Questions and answers on a nanobody for a DUF3598 domain-containing protein

Target, a DUF3598 domain-containing protein from Synechococcales: MTQAFSASSVRADWSPSPEPKQWQQLRQSLLPGDSWRFVDATSTDQLEAGEYIRRPRTVGDSVELDAGLILKKADQPEWSVRVVPMRAVCPEDRLERKDANGGWTPYPGRAVTAVRVRWICSL

Starting nanobody, numbered, like the target, sequentially along the chain: QVQLQESGGGLVQPGGSLRLSCAASGTDDVLLDLGWYRQAPGKERELVASIDYAGDADYAESVEGRFTISRDNVKNTLYLQMNSLKPEDTAMYYCRDYEYESWGQGTQVTVSS

Backbone model:
Amino acid sequence: MTQAFSASSVRADWSPSPEPKQWQQLRQSLLPGDSWRFVDATSTDQLEAGEYIRRPRTVGDSVELDAGLILKKADQPEWSVRVVPMRAVCPEDRLERKDANGGWTPYPGRAVTAVRVRWICSL
Amino acid sequence: QVQLQESGGGLVQPGGSLRLSCAASGTDDVLLDLGWYRQAPGKERELVASIDYAGDADYAESVEGRFTISRDNVKNTLYLQMNSLKPEDTAMYYCRDYEYESWGQGTQVTVSS
């Protein structure tokens, strides 16, 4: 049995694995600024991706944050970087992204979205 | 700037199949999250399926088990395989890029009873 590890402040079911060393180097060289926290890395035959967040801040029932993405298509040598302002809507286990007008647009749900939202909301 | 172009719509009998494509142009970079929407006459545009850059998909209940969304990140192309089509699937189908907030022009799917 895992003690409080499986549930940080709110006993989340899932938490990120430790940041792999190769991703640490990419984060340091590519993501702007500091305070980035590793979430996950994905490797497929078409894509390498690293996912980060920073500066989670509770606002009402939500947690606002930046999502940082480091991405590379398998057939290209260059890395692409995205920083996406987002919020976790904690009562509903869903994400929203900030739109071009400064409002919040629902982000379509995915199988893993609810799990990650619960983790973000436990921080 | 990203431009989206749907294709693959048409007229099909109930129980038939169609495969929609959405070609993105204006970038060689990876696109983030993408989706298919549809709008039937007199109804609001509704989400049909979405897929993230890693290939994780989600579906509206009305199409789950019959439709499959997929993507090719090398070609920057989004697909919708539609099986077991019903008259209520008749609609204009639109491709959506959430990062650039772009829509395609749409492709018509008509399922005749």

Every structure here is a computed model, and predicted interface scores, not measured affinities, decide what counts as better or worse.

What happens when two positions in the nanobody's second binding loop (CDR2) change together, Ser50→Asp and Ala54→Leu? In the starting design, Ser50 rests on the target's Pro108, while Ala54 only grazes the target's Thr42. The pair is predicted to stabilize the complex, so both replacements enter the template. Asp50 still rests on Pro108, and Leu54 now makes real contact with Thr42. The larger, greasier leucine probably helps by covering more surface, but the two changes are not tested apart.

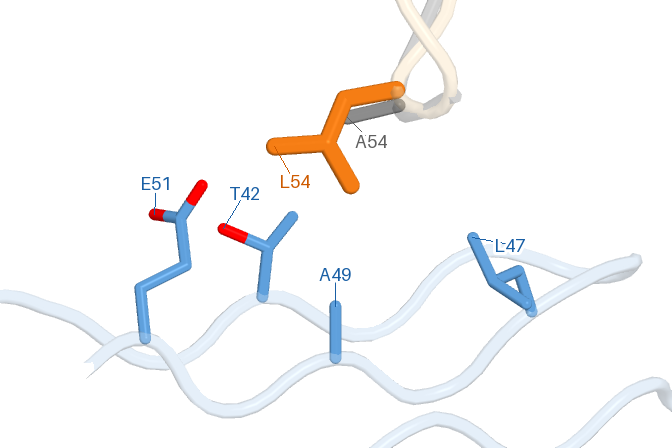
Close-up of Ala54→Leu near target residues Thr42, Leu47, Ala49 and Glu51, with the old side chain gray, the new one orange and the target blue. Each close-up shows one of several predicted models, with close polar atoms joined by dashes; the text follows the consensus of the predictions, so the two can differ.

Could a polar side chain serve at position 30, in the first loop (CDR1)? The replacement is Val30→Gln. Val30 lies against the target's Leu47, Leu71 and Lys73, and its backbone hydrogen-bonds to the target's Arg82. Predicted binding is reduced, and the template stays as it is. Gln30 keeps all of those contacts, but its neighbor Asp29 loses a hydrogen bond to the target's Ser80 and a salt bridge with Arg82. A likely reason is that a polar side chain suits the two leucines less well than valine does.

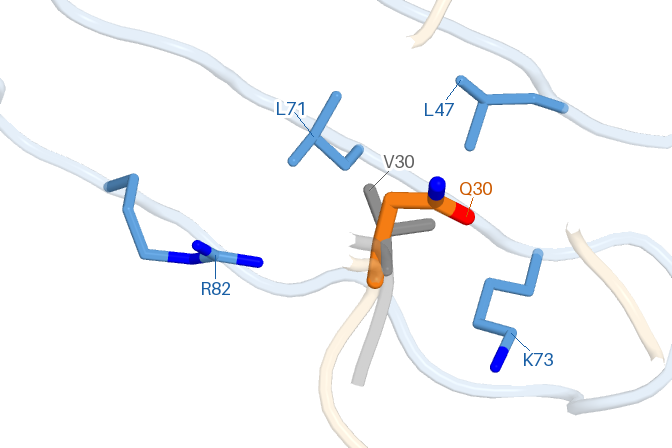
Close-up of Val30→Gln near target residues Leu47, Leu71, Lys73 and Arg82.

Would a bulkier greasy residue do better there, if the third loop (CDR3) changes too? This round combines Val30→Ile with Glu101→Phe. Val30 has the contacts just described, and Glu101 sits against the target's Asp99, a residue of the same negative charge. The pair is predicted to bind worse and is not kept. Ile30 loses touch with the target's Leu71, while Phe101 reaches the target's Lys98, Asp99 and Thr105. Removing the clash of like charges does not rescue the design, and the contacts do not show which replacement costs more.

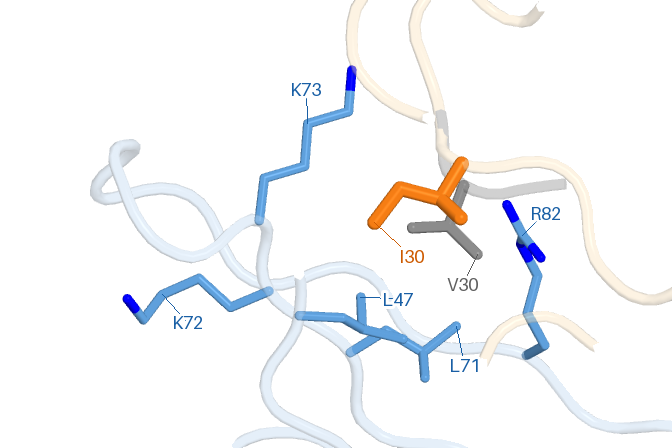
Close-up of Val30→Ile near target residues Leu47, Leu71, Lys72, Lys73 and Arg82.

Can aromatic rings replace the side chains at two neighboring CDR3 positions, through Glu99→Phe and Tyr100→Phe? Glu99 forms a salt bridge with the target's Arg82, and Tyr100 makes only marginal contact with the same arginine. The double change underperforms in silico, so the template is unchanged. Phe99 now touches the target's Val84 and Arg97, and its backbone hydrogen-bonds to Arg97, but the salt bridge is gone. Losing a negative charge that pairs with an arginine is the probable cost, though Phe100 cannot be ruled out as a contributor.

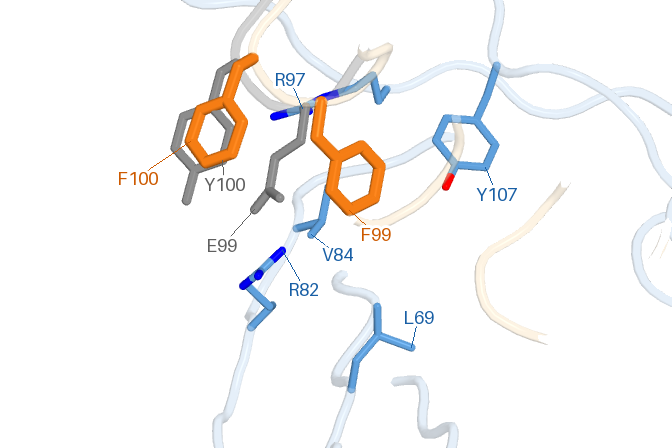
Close-up of Glu99→Phe and Tyr100→Phe near target residues Leu69, Arg82, Val84, Arg97 and Tyr107.

What if CDR1 takes on a much larger ring while CDR2 gives up a charge, with Leu32→Trp and Asp50→Asn? Leu32 lies on the target's Leu69 and Arg82, and Asp50 on its Pro108. The result is predicted to be strongly deleterious, and neither replacement is adopted. Yet Trp32 touches the target's Leu69, Val84 and Met86, and the side chain of Asn50 gains a hydrogen bond to the backbone of the target's Gly109. These contacts do not explain so large a loss. Tryptophan's bulk may be hard to fit here, but that is a guess.

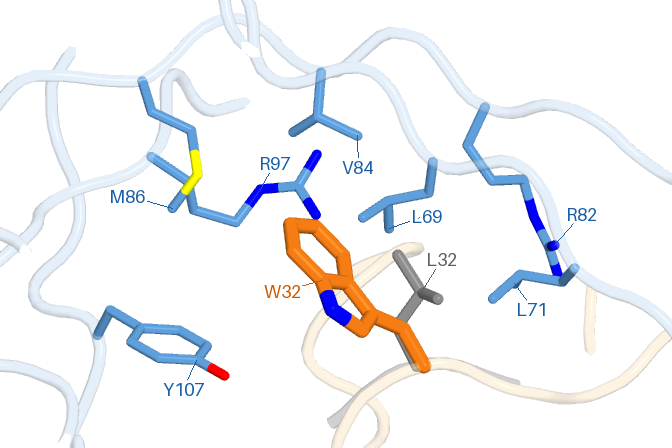
Close-up of Leu32→Trp near target residues Leu69, Leu71, Arg82, Val84, Met86, Arg97 and Tyr107.

Does the negative charge at position 56, in CDR2, earn its place, or would histidine serve better? The replacement is Asp56→His, and the old aspartate lies against the target's Arg110. Predicted binding is improved, and His56 joins the template. The contacts hardly show why: His56 only brushes the target's Pro108, and the nearby Asp52 loses its salt bridge with Arg110. Elsewhere, the binder's Asp72 gains a hydrogen bond to the target's Gln46. The gain belongs to this single change, but its cause remains open.

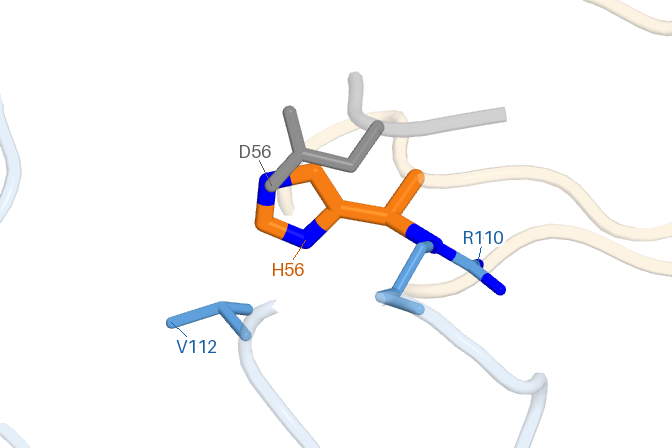
Close-up of Asp56→His near target residues Arg110 and Val112.

How does CDR1 respond when two side chains each grow slightly, through Asp28→Glu and Val30→Leu? The backbone of Asp28 hydrogen-bonds to the target's Lys73, and Val30 still covers the target's Leu47, Leu71 and Lys73. Together the replacements are predicted to destabilize the complex, and the template keeps its original residues. Leu30 holds every contact that valine had, but Glu28 loses the backbone hydrogen bond, and Asp29 again loses its links to the target's Ser80 and Arg82. Extra size may disturb a closely fitted loop, although the pair cannot say which residue is responsible.

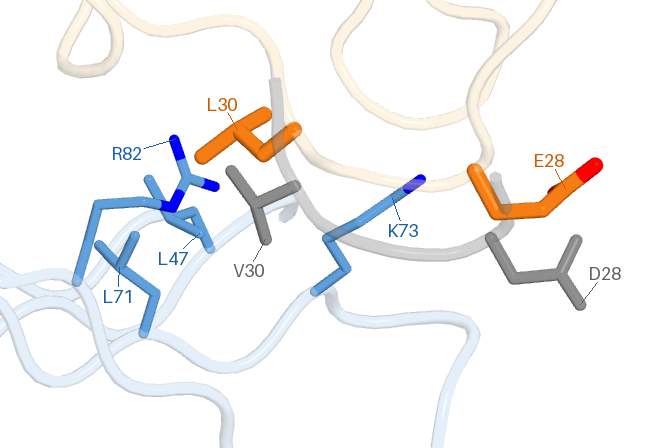
Close-up of Val30→Leu and Asp28→Glu near target residues Leu47, Leu71, Lys73 and Arg82.

Is any uncharged side chain good enough at position 56? Here His56→Val replaces a histidine that only brushes the target's Pro108. The variant is predicted to bind worse, so histidine stays. Val56 settles on the target's Arg110, while the binder's Asp33, in CDR1, loses a salt bridge with the target's Arg97. Valine is smaller and lacks histidine's aromatic ring, which may be what is missed.

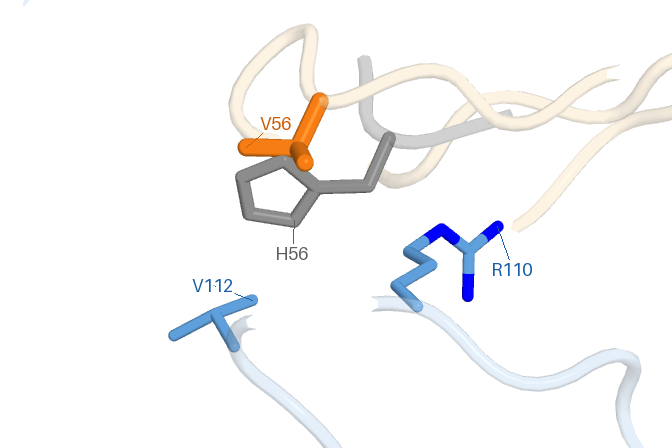
Close-up of His56→Val near target residues Arg110 and Val112.

What does a positive charge do at position 30, when a negative one is added in CDR2? The replacements are Val30→Arg and Ala57→Glu. Val30 makes its usual contacts with the target's two leucines and Lys73, and Ala57 scarcely meets the target's Gly109. The pair is predicted to be highly deleterious and is dropped. The model does not place either new side chain with any certainty, so no new contacts can be read from it. One plausible reason is repulsion between Arg30 and the target's Lys73 and Arg82, all positively charged, but Glu57 could also contribute.

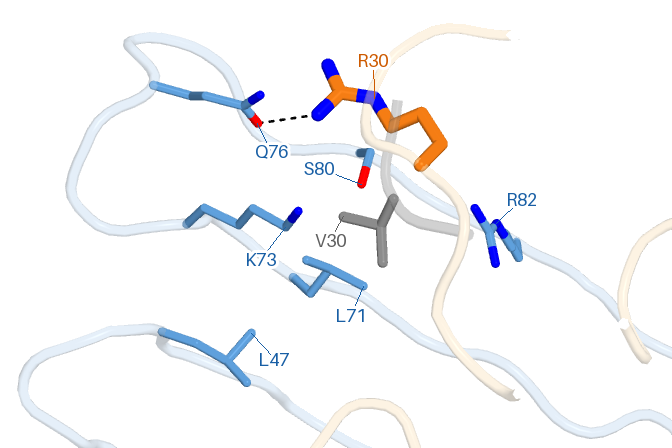
Close-up of Val30→Arg near target residues Leu47, Leu71, Lys73, Gln76, Ser80 and Arg82.

Does lysine fare any differently at that position when it is the only change? In Val30→Lys, the residue lost is the same valine, set against Leu47, Leu71 and Lys73 of the target. Predicted binding is sharply reduced, and valine is retained. Lys30 finds no lasting contact with the target, and the neighboring Asp28 and Asp29 lose their bonds to the target's Lys73, Ser80 and Arg82. Like charges probably repel here, and this time no second replacement shares the blame.

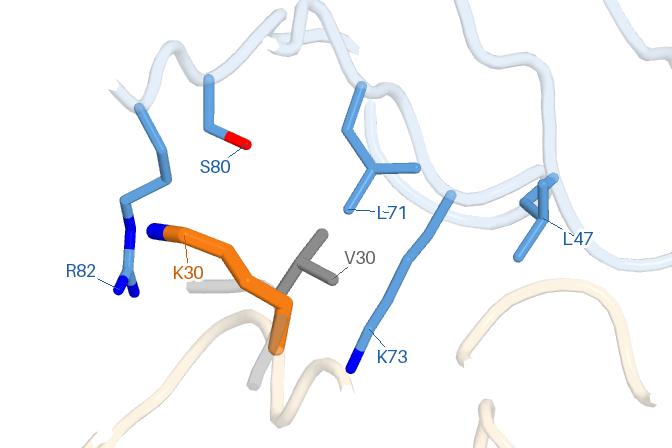
Close-up of Val30→Lys near target residues Leu47, Leu71, Lys73, Ser80 and Arg82.

Can CDR1 spare two of its aspartates, in Asp29→Tyr and Asp33→Gln? Asp29 hydrogen-bonds to the target's Ser80 and forms a salt bridge with its Arg82. Asp33 forms a salt bridge with the target's Arg97 and also touches Tyr107 and Pro108. The double replacement is predicted to bind far worse, and the template keeps both acids. Tyr29 settles on nothing in the target, while Gln33 still touches Tyr107 and Pro108 but no longer Arg97. The likely reason is the loss of negative charges that pair with arginines, though the separate shares are unknown.

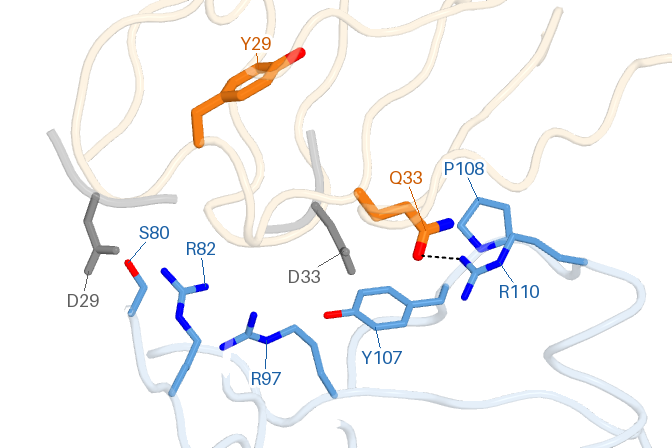
Close-up of Asp33→Gln and Asp29→Tyr near target residues Ser80, Arg82, Arg97, Tyr107, Pro108 and Arg110.

Does Asp52, in CDR2, matter when its only direct contact in the template is with the target's Tyr107? The test is Asp52→Val. The change is predicted to destabilize the complex strongly, and it is discarded. Val52 still touches Tyr107, but the whole nanobody shifts on the target, and CDR1 loses the bonds that Asp28 and Asp29 make to Lys73, Ser80 and Arg82. Valine removes a negative charge from a region that includes the target's Arg110, which may be why the original placement is lost.

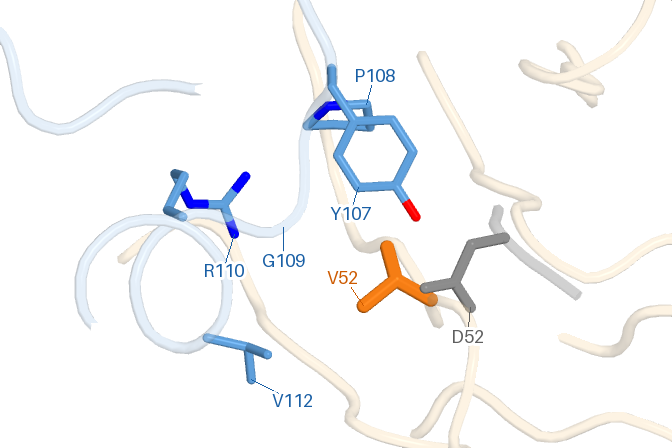
Close-up of Asp52→Val near target residues Tyr107, Pro108, Gly109, Arg110 and Val112.

What if position 52 keeps its charge on a longer side chain, while CDR3 gains a lysine? The replacements are Asp52→Glu and Tyr98→Lys. Asp52 touches the target's Tyr107, and Tyr98 lies on its Arg97. In silico the pair is neutral, so the template is left alone. Glu52 touches both Tyr107 and Pro108, and the backbone of Lys98 hydrogen-bonds to Arg97. Keeping the negative charge at 52 may be what spares the design, but a neutral pair can also hide two opposite effects.

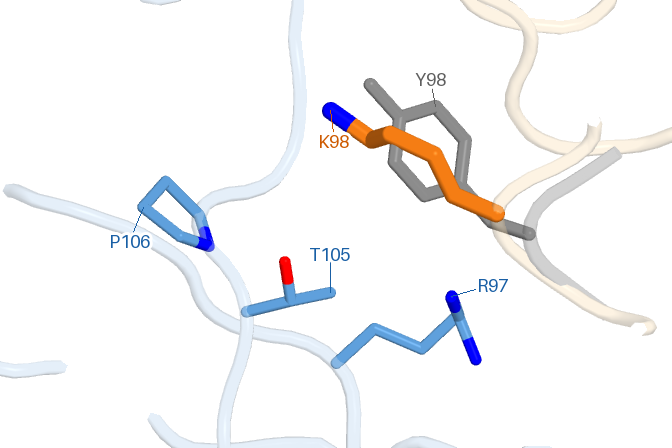
Close-up of Tyr98→Lys near target residues Arg97, Thr105 and Pro106.

How much do two adjacent CDR2 residues matter if their contacts are modest, as in Asp50→Glu and Ile51→Gly? Asp50 rests on the target's Pro108, and Ile51 just reaches the same proline. The combination underperforms in silico and is not carried forward. Both new residues meet Pro108 much as the old ones do, so the direct contacts explain little. Glycine, having no side chain, may make the loop more flexible, but the round cannot separate that from the longer acid at 50.

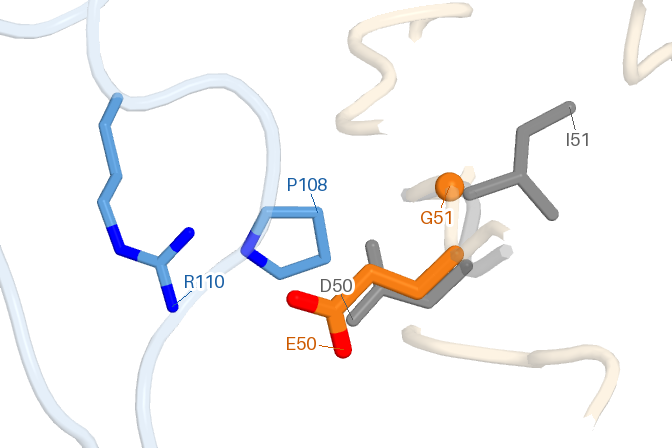
Close-up of Asp50→Glu and Ile51→Gly near target residues Pro108 and Arg110.

Are two CDR2 aspartates dispensable, in Asp50→Ser and Asp58→Asn? Asp50 touches the target's Pro108, and Asp58 skims its Gly109 and Arg110. Predicted binding is essentially unchanged, and the template keeps its aspartates. Ser50 still meets Pro108, and the side chain of Asn58 hydrogen-bonds to the backbone of Gly109. Asp52 regains a salt bridge with the target's Arg110 just as Asp33 loses its own with Arg97, so gains and losses may roughly cancel.

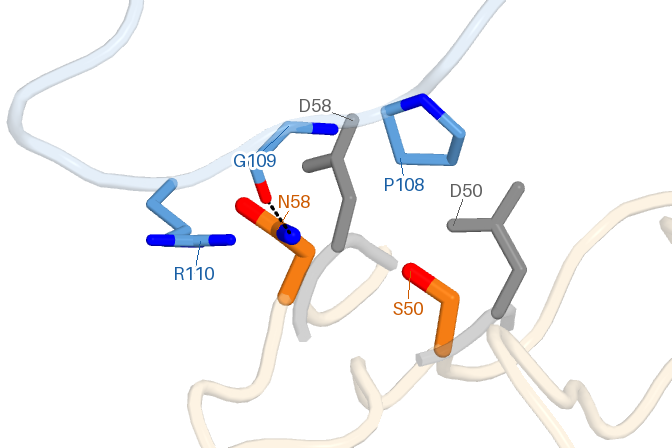
Close-up of Asp58→Asn and Asp50→Ser near target residues Pro108, Gly109 and Arg110.

What follows from removing a charge in CDR1 and a hydroxyl in CDR2, with Asp28→Thr and Tyr53→Phe? The backbone of Asp28 hydrogen-bonds to the target's Lys73. Tyr53 covers the target's Leu47, Leu69 and Leu71 and hydrogen-bonds to its Glu51. The pair outperforms the template in silico, and both replacements are carried forward. The backbone of Thr28 bonds to Lys73 and also to the target's Gln76, while Phe53 lies on Glu51, Leu69 and Leu71. Phenylalanine gives up a hydrogen bond but is less polar, which may suit the leucines; how much Thr28 adds is unknown.

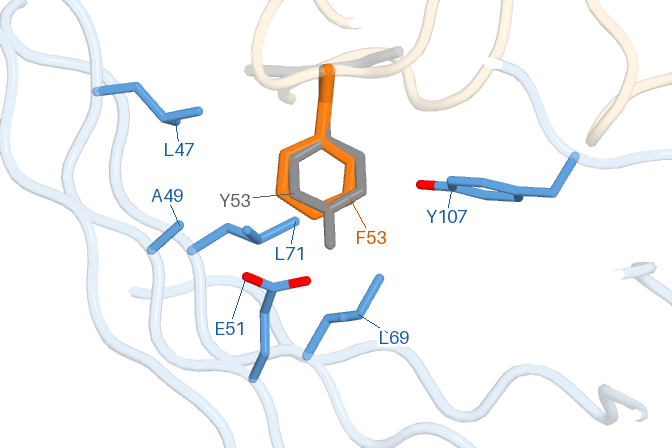
Close-up of Tyr53→Phe near target residues Leu47, Ala49, Glu51, Leu69, Leu71 and Tyr107.

Could a small polar residue stand in for histidine at position 56? In His56→Thr, the histidine being replaced now lies on the target's Val112. The variant is predicted to bind much worse, and histidine remains. Thr56 turns up against the target's Arg110, and Asp58 loses its side-chain hydrogen bond to the backbone of Gly109, even though Asp52 regains a salt bridge with Arg110. As with valine, the missing ring and smaller size are a plausible cause.

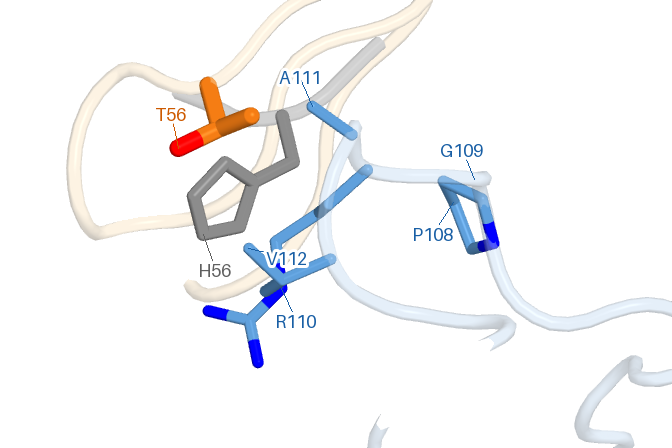
Close-up of His56→Thr near target residues Pro108, Gly109, Arg110, Ala111 and Val112.

The best design is therefore the template that carries Asp28→Thr, Ser50→Asp, Tyr53→Phe, Ala54→Leu and Asp56→His, and it is predicted to bind far better than the starting nanobody: QVQLQESGGGLVQPGGSLRLSCAASGTTDVLLDLGWYRQAPGKERELVADIDFLGHADYAESVEGRFTISRDNVKNTLYLQMNSLKPEDTAMYYCRDYEYESWGQGTQVTVSS

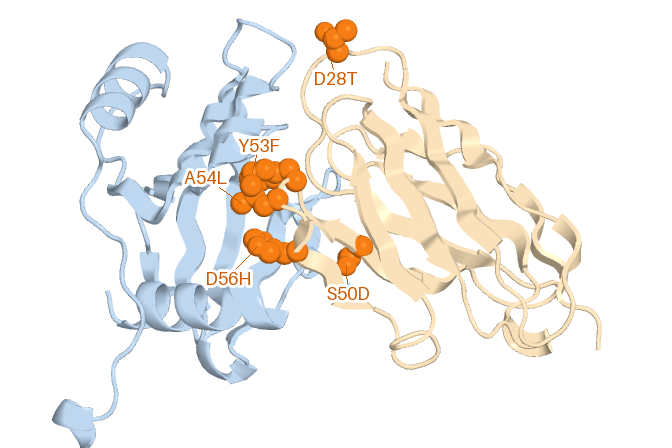
The whole final complex, with the target pale blue, the nanobody pale orange and the side chains that differ from the start shown as orange spheres.

What does this target want from a binder? The predictions favor a compact greasy residue at position 30, against the target's Leu47 and Leu71. Valine outlasts every alternative tried, and the clearest warning is against positive charge, since lysine fails badly on its own beside Lys73. Phenylalanine at 53 and leucine at 54 appear to suit the greasy and neutral surface nearby, although each arrived with a partner. Leucine at 32 also looks worth keeping, because the only variant with tryptophan there fares very poorly, though it carried a second change.

Around this patch, the predictions favor negative charges facing the target's arginines: Asp29 and Glu99 toward Arg82, and Asp33 toward Arg97. Those three were tested only in pairs, so their individual weights are uncertain. At 52, an acid seems to be needed: valine alone is very costly, while glutamate is tolerated alongside a change at 98. Not every acid matters equally, since the ones at 50 and 58 can be replaced together by serine and asparagine with little predicted effect.

At 56, histidine is predicted to beat aspartate, valine and threonine, each in a single-change comparison, even though its contacts do not fully explain why. The predictions also advise caution with glycine at 51, and with judging a replacement by its own contacts alone: several variants keep those and still lose bonds elsewhere in the interface.